Minibinder mutations against a Chitinophaga DUF2185 protein

The target is a DUF2185 domain-containing protein from Chitinophaga.

Target sequence: MNKKFKLSAKEIVDLIPPMGGALATDKITVDGMKIGYMYREKPINELDSGWRFFEGDEGQEYTNNTKNSGVYNVNTIANYDPTIIPYLLMPIGTKMERIPGTNRFKEVFD

Starting binder: KSFLKVSDKEKDELIKLAEEIVKEAEKLLKEAGKDGYTKEEAFKVAEELVENLPEEYKGKIPPILKIIQFILETKFGMN

The two are predicted to dock like this:
Amino acid sequence: MNKKFKLSAKEIVDLIPPMGGALATDKITVDGMKIGYMYREKPINELDSGWRFFEGDEGQEYTNNTKNSGVYNVNTIANYDPTIIPYLLMPIGTKMERIPGTNRFKEVFD
Amino acid sequence: KSFLKVSDKEKDELIKLAEEIVKEAEKLLKEAGKDGYTKEEAFKVAEELVENLPEEYKGKIPPILKIIQFILETKFGMN
């Protein structure tokens, strides 16, 4: 089944330099929700930025189902939620949660 | 909330396995005469290969499939 993305390809503009791919759940790209949790991990391959973007309330079963997410250029996700842009150069190992009701994120630790 | 929920060492092992599975899936499609297969066709064959992995991988199927998805999506063009 084809996903009904909130933004079409022609609505995507260049907001950041190329930085590779990222995982984002359908909560963001299909449901249009704001990113509430994001982290950067060691890339899987040379095309991977390491970034993973979530709304924040996804359960284990939701995230385990590959149909509920996709791989996007980081610029594409920045078009969906530009509030992430100030954080995109933070290092591998960074984990961030949105401060509720704001456009800002705080770093979180295990 | 983690994409894979595995250790870094285990992640590297699963990446190598996923790469091998993708190569085998593509080989099977080419042997079946499918020179123009889609990302979805390759993923479906890869899923079948994953289902036949030894029992020791049964608890690791979700992260293996997620890595396979990532490999295929970068290979066929990201959204």
């Amino acid at each position: 089944m084809n996903k009904k993305f909130k933004l079409s390809a022609k609505e995507i503009v260049d907001l950041i330099p190329p930085m590779g791919g990222a995982l984002a759940t359908d909560k963001i790209t299909v449901d249009g929700m704001k990113i509430g949790y994001m982290y950067r991990e060691k890339p899987i391959n040379e095309l991977d930025s390491g970034w993973r973007f979530f709304e924040g309330d996804e359960g284990q079963e939701y995230t385990n189902n590959t149909k509920n997410s996709g791989v996007y250029n980081v610029n594409t996700i920045a078009n969906y939620d530009p509030t992430i842009i100030p954080y995109l150069l933070m290092p591998i190992g960074t984990k961030m949660e949105r401060i509720p009701g704001t456009n800002r994120f705080k770093e979180v630790f295990d | 909330k983690s994409f894979l929920k595995v250790s870094d060492k285990e992640k590297d092992e699963l990446i190598k396995l996923a790469e091998e599975i993708v190569k085998e899936a593509e080989k099977l499609l080419k042997e079946a005469g499918k020179d123009g297969y889609t990302k979805e066709e390759a993923f479906k064959v890869a899923e079948e290969l994953v289902e036949n992995l030894p029992e020791e991988y049964k608890g690791k199927i979700p992260p293996i499939l997620k890595i396979i998805q990532f490999i295929l999506e970068t290979k066929f063009g990201m959204n």

All structures and binding outcomes here are computed predictions, not measurements.

The first mutant combines K5E, E24K and Q69R and is predicted to strengthen binding. In the binder's N-terminal loop, Glu5 keeps the lysine's hydrogen bond to target Gln60, while position 24 in helix 1 stays off the interface. Arg69 in helix 3 rests against target Thr66 but gives up the glutamine's hydrogen bonds to the backbone of Thr66 and Ser69. These contacts do not explain the gain. The mutant becomes the baseline.

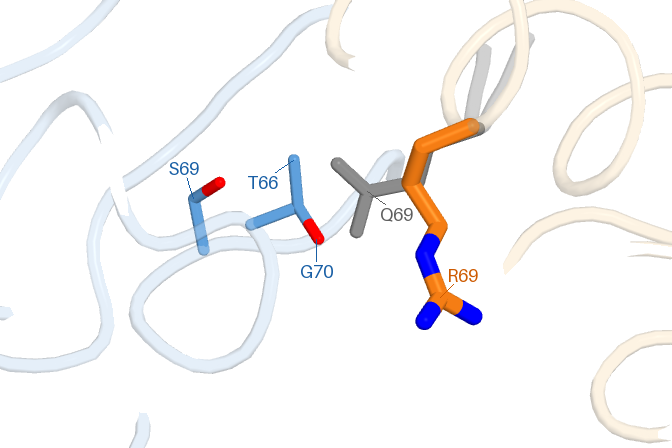
Q69R beside target Thr66, Ser69 and Gly70, with the old side chain in gray, the new one in orange and target residues in blue. In every panel, a dashed line is a polar contact in that particular model; the discussion ignores those that don't recur across predictions.

F3L, E73R and M78T together are computed to be highly unfavorable. In the baseline, binder Phe3 lies against target Leu23 and Arg52, Glu73 in helix 3 meets target Val71, and Met78 in the C-terminal tail covers target Gly21 and Val71 through Asn73. The mutant cannot be placed reliably, so lost nonpolar contact at both ends of the chain is only a plausible cause.

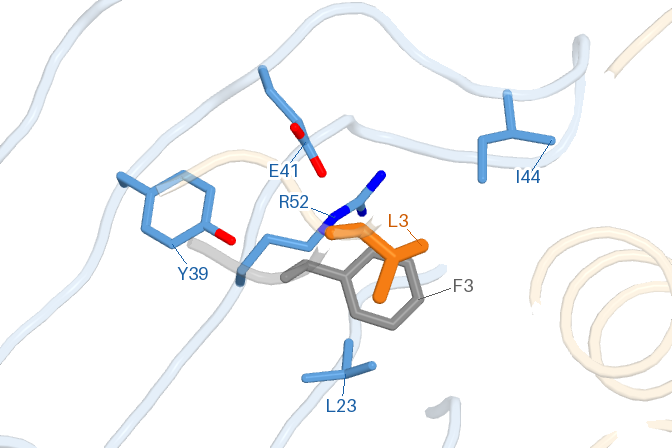
F3L with target Leu23, Tyr39, Ile44 and Arg52.

With S2G, F70L and E73M, the design is expected to be a much weaker binder. Ser2 only grazes target Tyr39 in the baseline, whereas Phe70 in helix 3 sits among target Ile44, Asp48, Arg52 and Val71. Again no dependable complex emerges. Losing the ring may matter, but so may the flexible glycine or the methionine at 73.

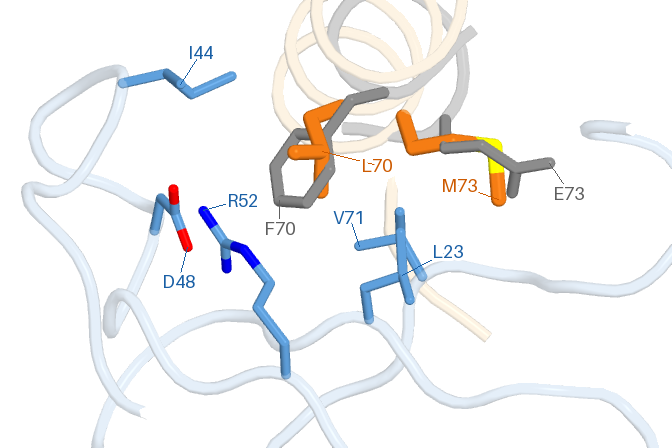
F70L and E73M with target Ile44, Asp48, Arg52 and Val71.

The pair E48K and K66H is computed to be favorable. Position 48 in helix 2 has no lasting contact either way. In helix 3, Lys66 hydrogen-bonds to target Asn64, while His66 bonds to the backbone of target Thr63 and leans on Thr66. Binder Ser2 also gains hydrogen bonds to target Tyr39 and Gln60, and Lys1 reaches target Phe54. The compact ring may help the N-terminal loop settle, although a charge effect from Lys48 is possible. Both mutations join the baseline.

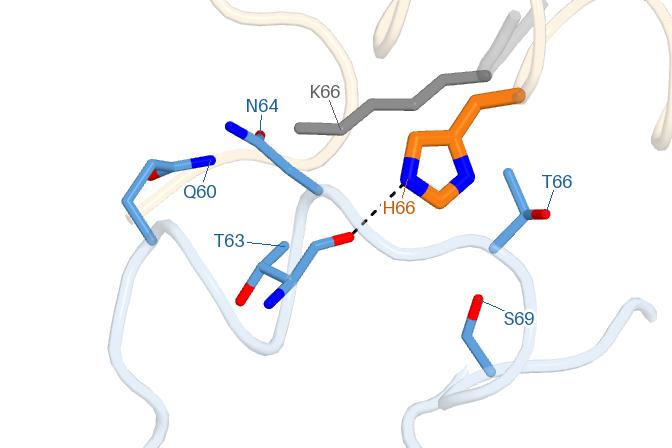
K66H with target Thr63, Asn64 and Thr66.

F3P, L65F and T74Q are predicted to weaken binding. Binder Phe3 by now fills a pocket lined by target Leu23, Ala24, Thr25, Arg52, Phe54, Thr63 and Ser69, with its backbone hydrogen-bonded to target Tyr39. Proline, which has neither an aromatic ring nor a backbone NH, loses that bond and lies against target Gln60 and Thr63. This seems the likeliest cost, since position 65 remains marginal and Gln74 keeps the threonine's bond to target Asn45, though it leaves Leu47.

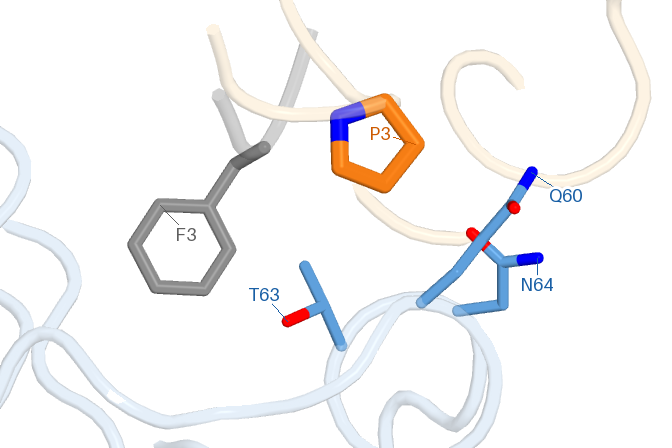
F3P with target Gln60, Thr63 and Asn64, the old binder superimposed on the new pose.

Combining R69E, F70M and N79K is computed to be unfavorable. Glu69 draws closer to target Val71, and the terminal Lys79 preserves the backbone bonds to target Asn73 and Thr76. Met70 holds much of the phenylalanine's site and adds target Arg52, but loses Gly21, Ala22 and Asn45. A flexible chain may cover this surface less well than a flat ring.

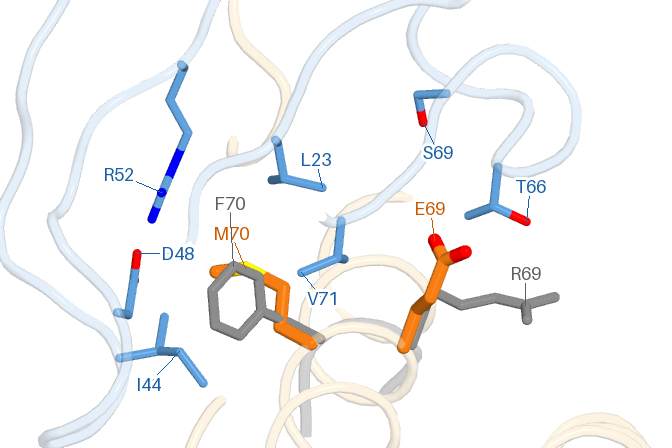
F70M and R69E with target Leu23, Ile44, Asp48, Arg52 and Val71.

The mutant carrying S2T, F3L and M78K is expected to be a far weaker binder. Thr2 touches target Tyr39 without the serine's hydrogen bonds. Leu3 keeps its backbone bond but reaches only Leu23 and Phe54 in the target pocket, and Lys78 merely brushes target Asn73, where methionine covers a broad patch. Any of these losses could contribute.

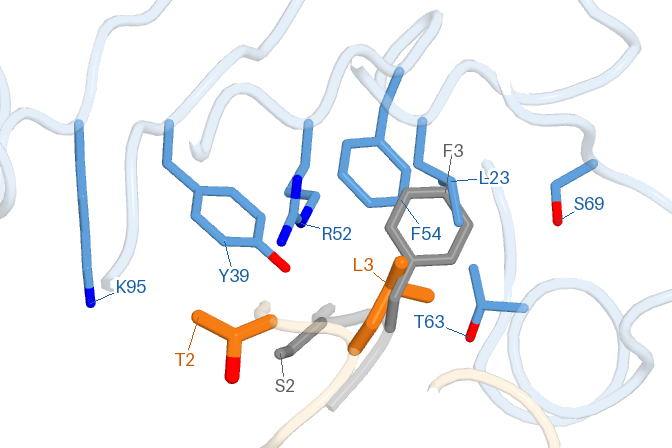
F3L and S2T with target Leu23, Tyr39, Arg52 and Phe54.

F3H, F43L and P62K are predicted to weaken binding sharply. His3 stays bonded through its backbone to target Tyr39 but meets only Phe54 and Thr63 in the pocket, suggesting that a smaller, polar ring fills it poorly. The other sites change little: position 43 in helix 2 loses a glancing contact with target Thr66, and Lys62 in helix 3 rests on target Asn64 as the proline does.

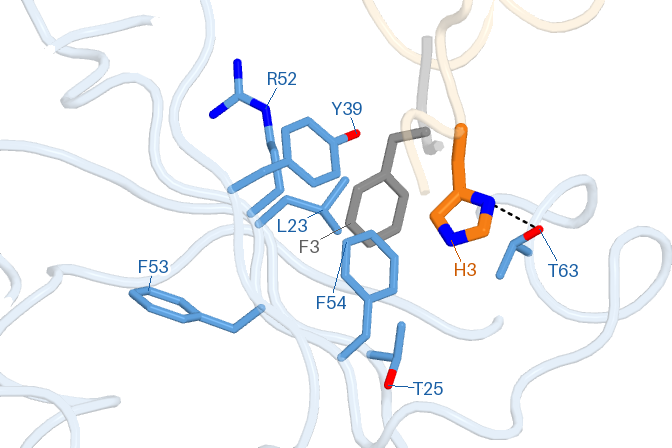
F3H with target Leu23, Tyr39, Phe54 and Thr63.

A weaker binder is expected from K1E, F3Q and E73D. Lys1 lies on target Phe54 and bonds to the backbone of Gly56, whereas Glu1 ends up near target Asp110, where the negative charges should repel. Gln3 leaves the pocket for target Gln60. Asp73 still meets target Val71, so the displaced N-terminal loop is the more likely cause, despite a new salt bridge from binder Glu5 to target Lys95.

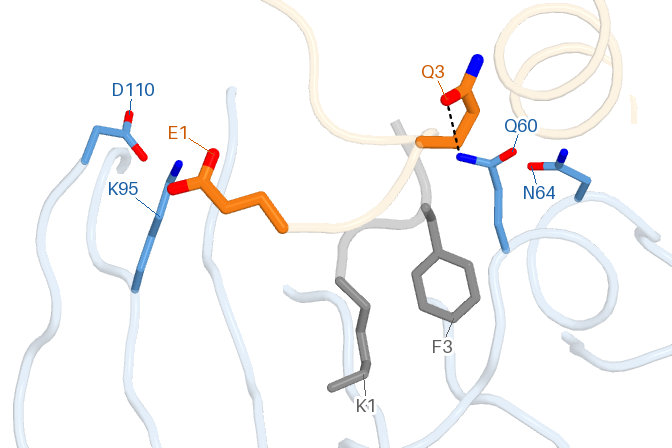
F3Q and K1E with target Gln60, Asn64, Lys95 and Asp110, the old binder superimposed on the new pose.

K24E, F70N and M78I are computed to be strongly unfavorable. Position 24, back to its starting glutamate, remains out of contact, and Ile78 keeps the methionine's partners. Asn70 retains only target Ile44 from the wide footprint of Phe70. A small polar amide probably leaves target Leu23 and Val71 poorly covered, though the charge reversal could also contribute.

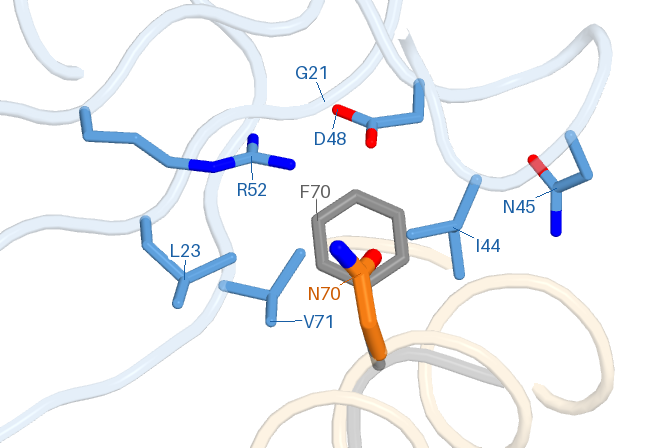
F70N with target Gly21, Leu23, Ile44, Asp48 and Val71.

Introducing E5N, D8E and E56K is predicted to strengthen binding. Asn5 makes less contact with target Gln60 than the glutamate does, and loop position 56 stays clear of the target. In helix 1, Glu8 approaches the like-charged target Glu41, where Asp8 has no regular partner. Binder Lys11 gains contact with target Lys42, but the contacts otherwise offer little explanation. All three mutations enter the baseline.

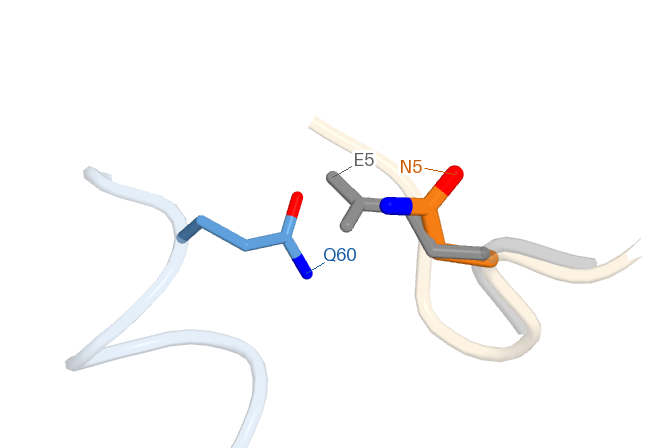
E5N with target Gln60.

K1Y, K11L and N79H give what is expected to be a much weaker binder. Tyr1 adds hydrogen bonds to target Asp57 and Glu58. In helix 1, however, Leu11 cannot reproduce the lysine's salt bridge to target Glu41 or its bond to the backbone of Lys42, and His79 lets go of target Tyr72, Asn73 and Thr76. These losses appear to outweigh whatever the tyrosine offers.

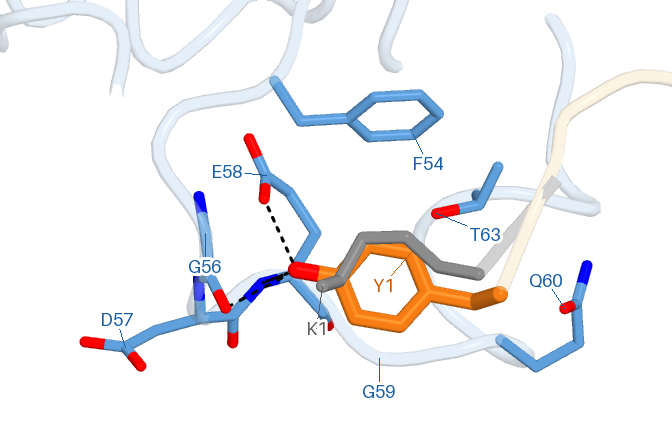
K1Y with target Phe54, Gly56, Asp57 and Glu58.

L4V with F70W is computed to be unfavorable. The shorter Val4 loses the leucine's contact with target Ile44. Trp70 keeps the phenylalanine's partners and hydrogen-bonds to target Asn45, but binder Thr74 loses its own bond to that residue. The larger ring may simply trade one bond for another, and its effect cannot be separated from the valine's.

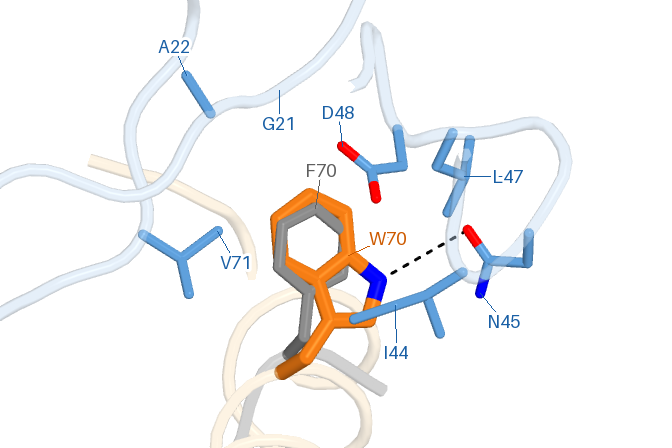
F70W with target Ile44, Asn45, Asp48 and Val71.

Binding is predicted to weaken greatly with F3R, F43Q and H66T. Arg3 keeps the backbone bond to target Tyr39 but none of the ring's pocket contacts, as might be expected of a charged group at a partly nonpolar site. Binder Thr66 lacks the histidine's bond to target Thr63, and Gln43 has no lasting contact. New hydrogen bonds from binder Arg69 to the target backbone apparently do not compensate.

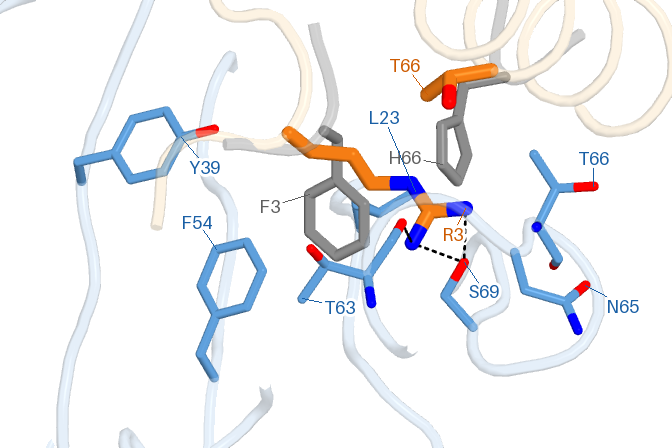
F3R and H66T with target Leu23, Tyr39, Phe54, Thr63 and Thr66.

The combination of F3H, E8Y and M78Y is computed to be very unfavorable. Tyr8 removes the like-charge pairing with target Glu41, and Tyr78 keeps the methionine's contacts while bonding to the backbone of target Gly21. Neither looks harmful, which points toward His3. It gains a side-chain bond to target Tyr39 but loses Ala24, Thr25, Thr63 and Ser69, and binder Lys1 slips from target Tyr37 and Phe54.

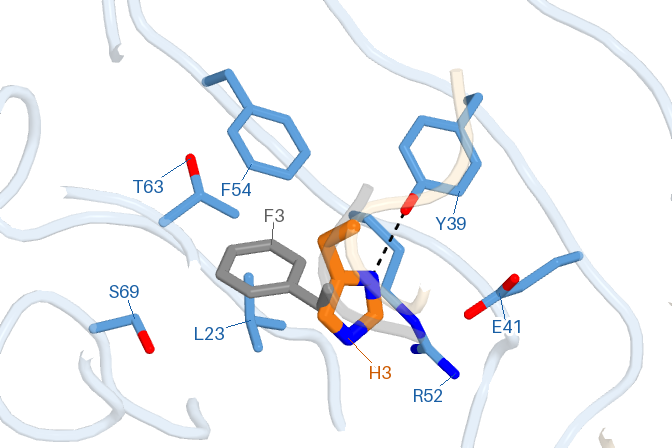
F3H with target Leu23, Tyr39, Arg52 and Phe54.

I67V and R69W, both in helix 3, are predicted to weaken binding. Val67 still contacts target Ile44, and Trp69 only skims target Val71, like the arginine. Binder Phe70 loses touch with target Ala22, but such small changes give no clear explanation.

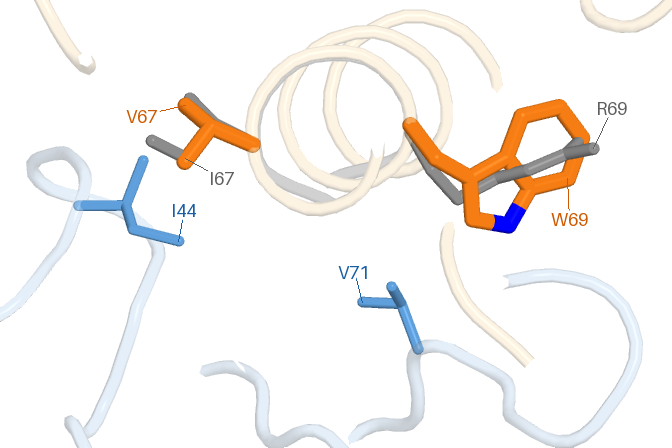
I67V and R69W with target Ile44 and Val71.

With K1L and I71F, a weaker binder is expected. Phe71 in helix 3 meets target Ile44 more fully than the isoleucine does. Leu1, though, abandons the lysine's site on target Tyr37, Phe54, Gly56 and Glu58 for a backbone bond to Glu41, and binder Ser2 loses its bond to target Gln60. The shifted loop probably costs more than the new ring provides.

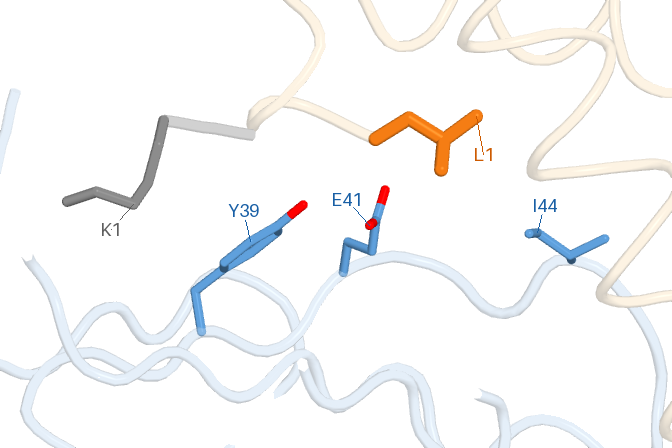
K1L with target Tyr39, Glu41 and Ile44, the old binder superimposed on the new pose.

The best design overall is the baseline reached with E5N, D8E and E56K. It differs from the start by K5N, D8E, E24K, E48K, E56K, K66H and Q69R, and is expected to be a far stronger binder.

Final binder: KSFLNVSEKEKDELIKLAEEIVKKAEKLLKEAGKDGYTKEEAFKVAEKLVENLPEKYKGKIPPILHIIRFILETKFGMN

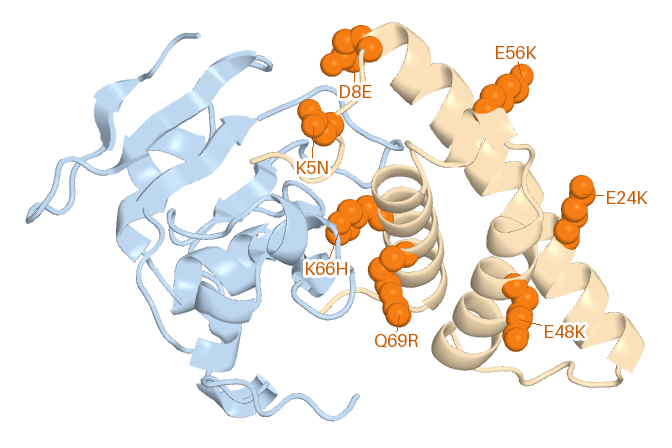
The final complex, with the target in pale blue, the binder in pale orange and side chains that differ from the start as orange spheres.

The predictions favor phenylalanine at binder position 3, in the pocket around target Leu23 and Phe54, and at position 70, across target Leu23, Ile44 and Val71. Every replacement tried at either site comes with weaker predicted binding, though always alongside other mutations. Around these rings, the favored design has Leu4, Ile15 and Ile67 against target Ile44, and a nonpolar Met78 over target Gly21 and Tyr72.

The favored polar contacts run from binder Lys1 to the backbone of target Gly56, Ser2 to target Tyr39 and Gln60, His66 to target Thr63, Thr74 to target Asn45, and the Asn79 backbone to target Asn73 and Thr76. Binder Lys11 and Asp12 add salt bridges to target Glu41 and Lys42. The predictions argue against smaller or polar side chains at positions 3 and 70, lysine at 78, removing the charge at 11, and changes that pull either end of the binder from its site, even when new contacts form elsewhere.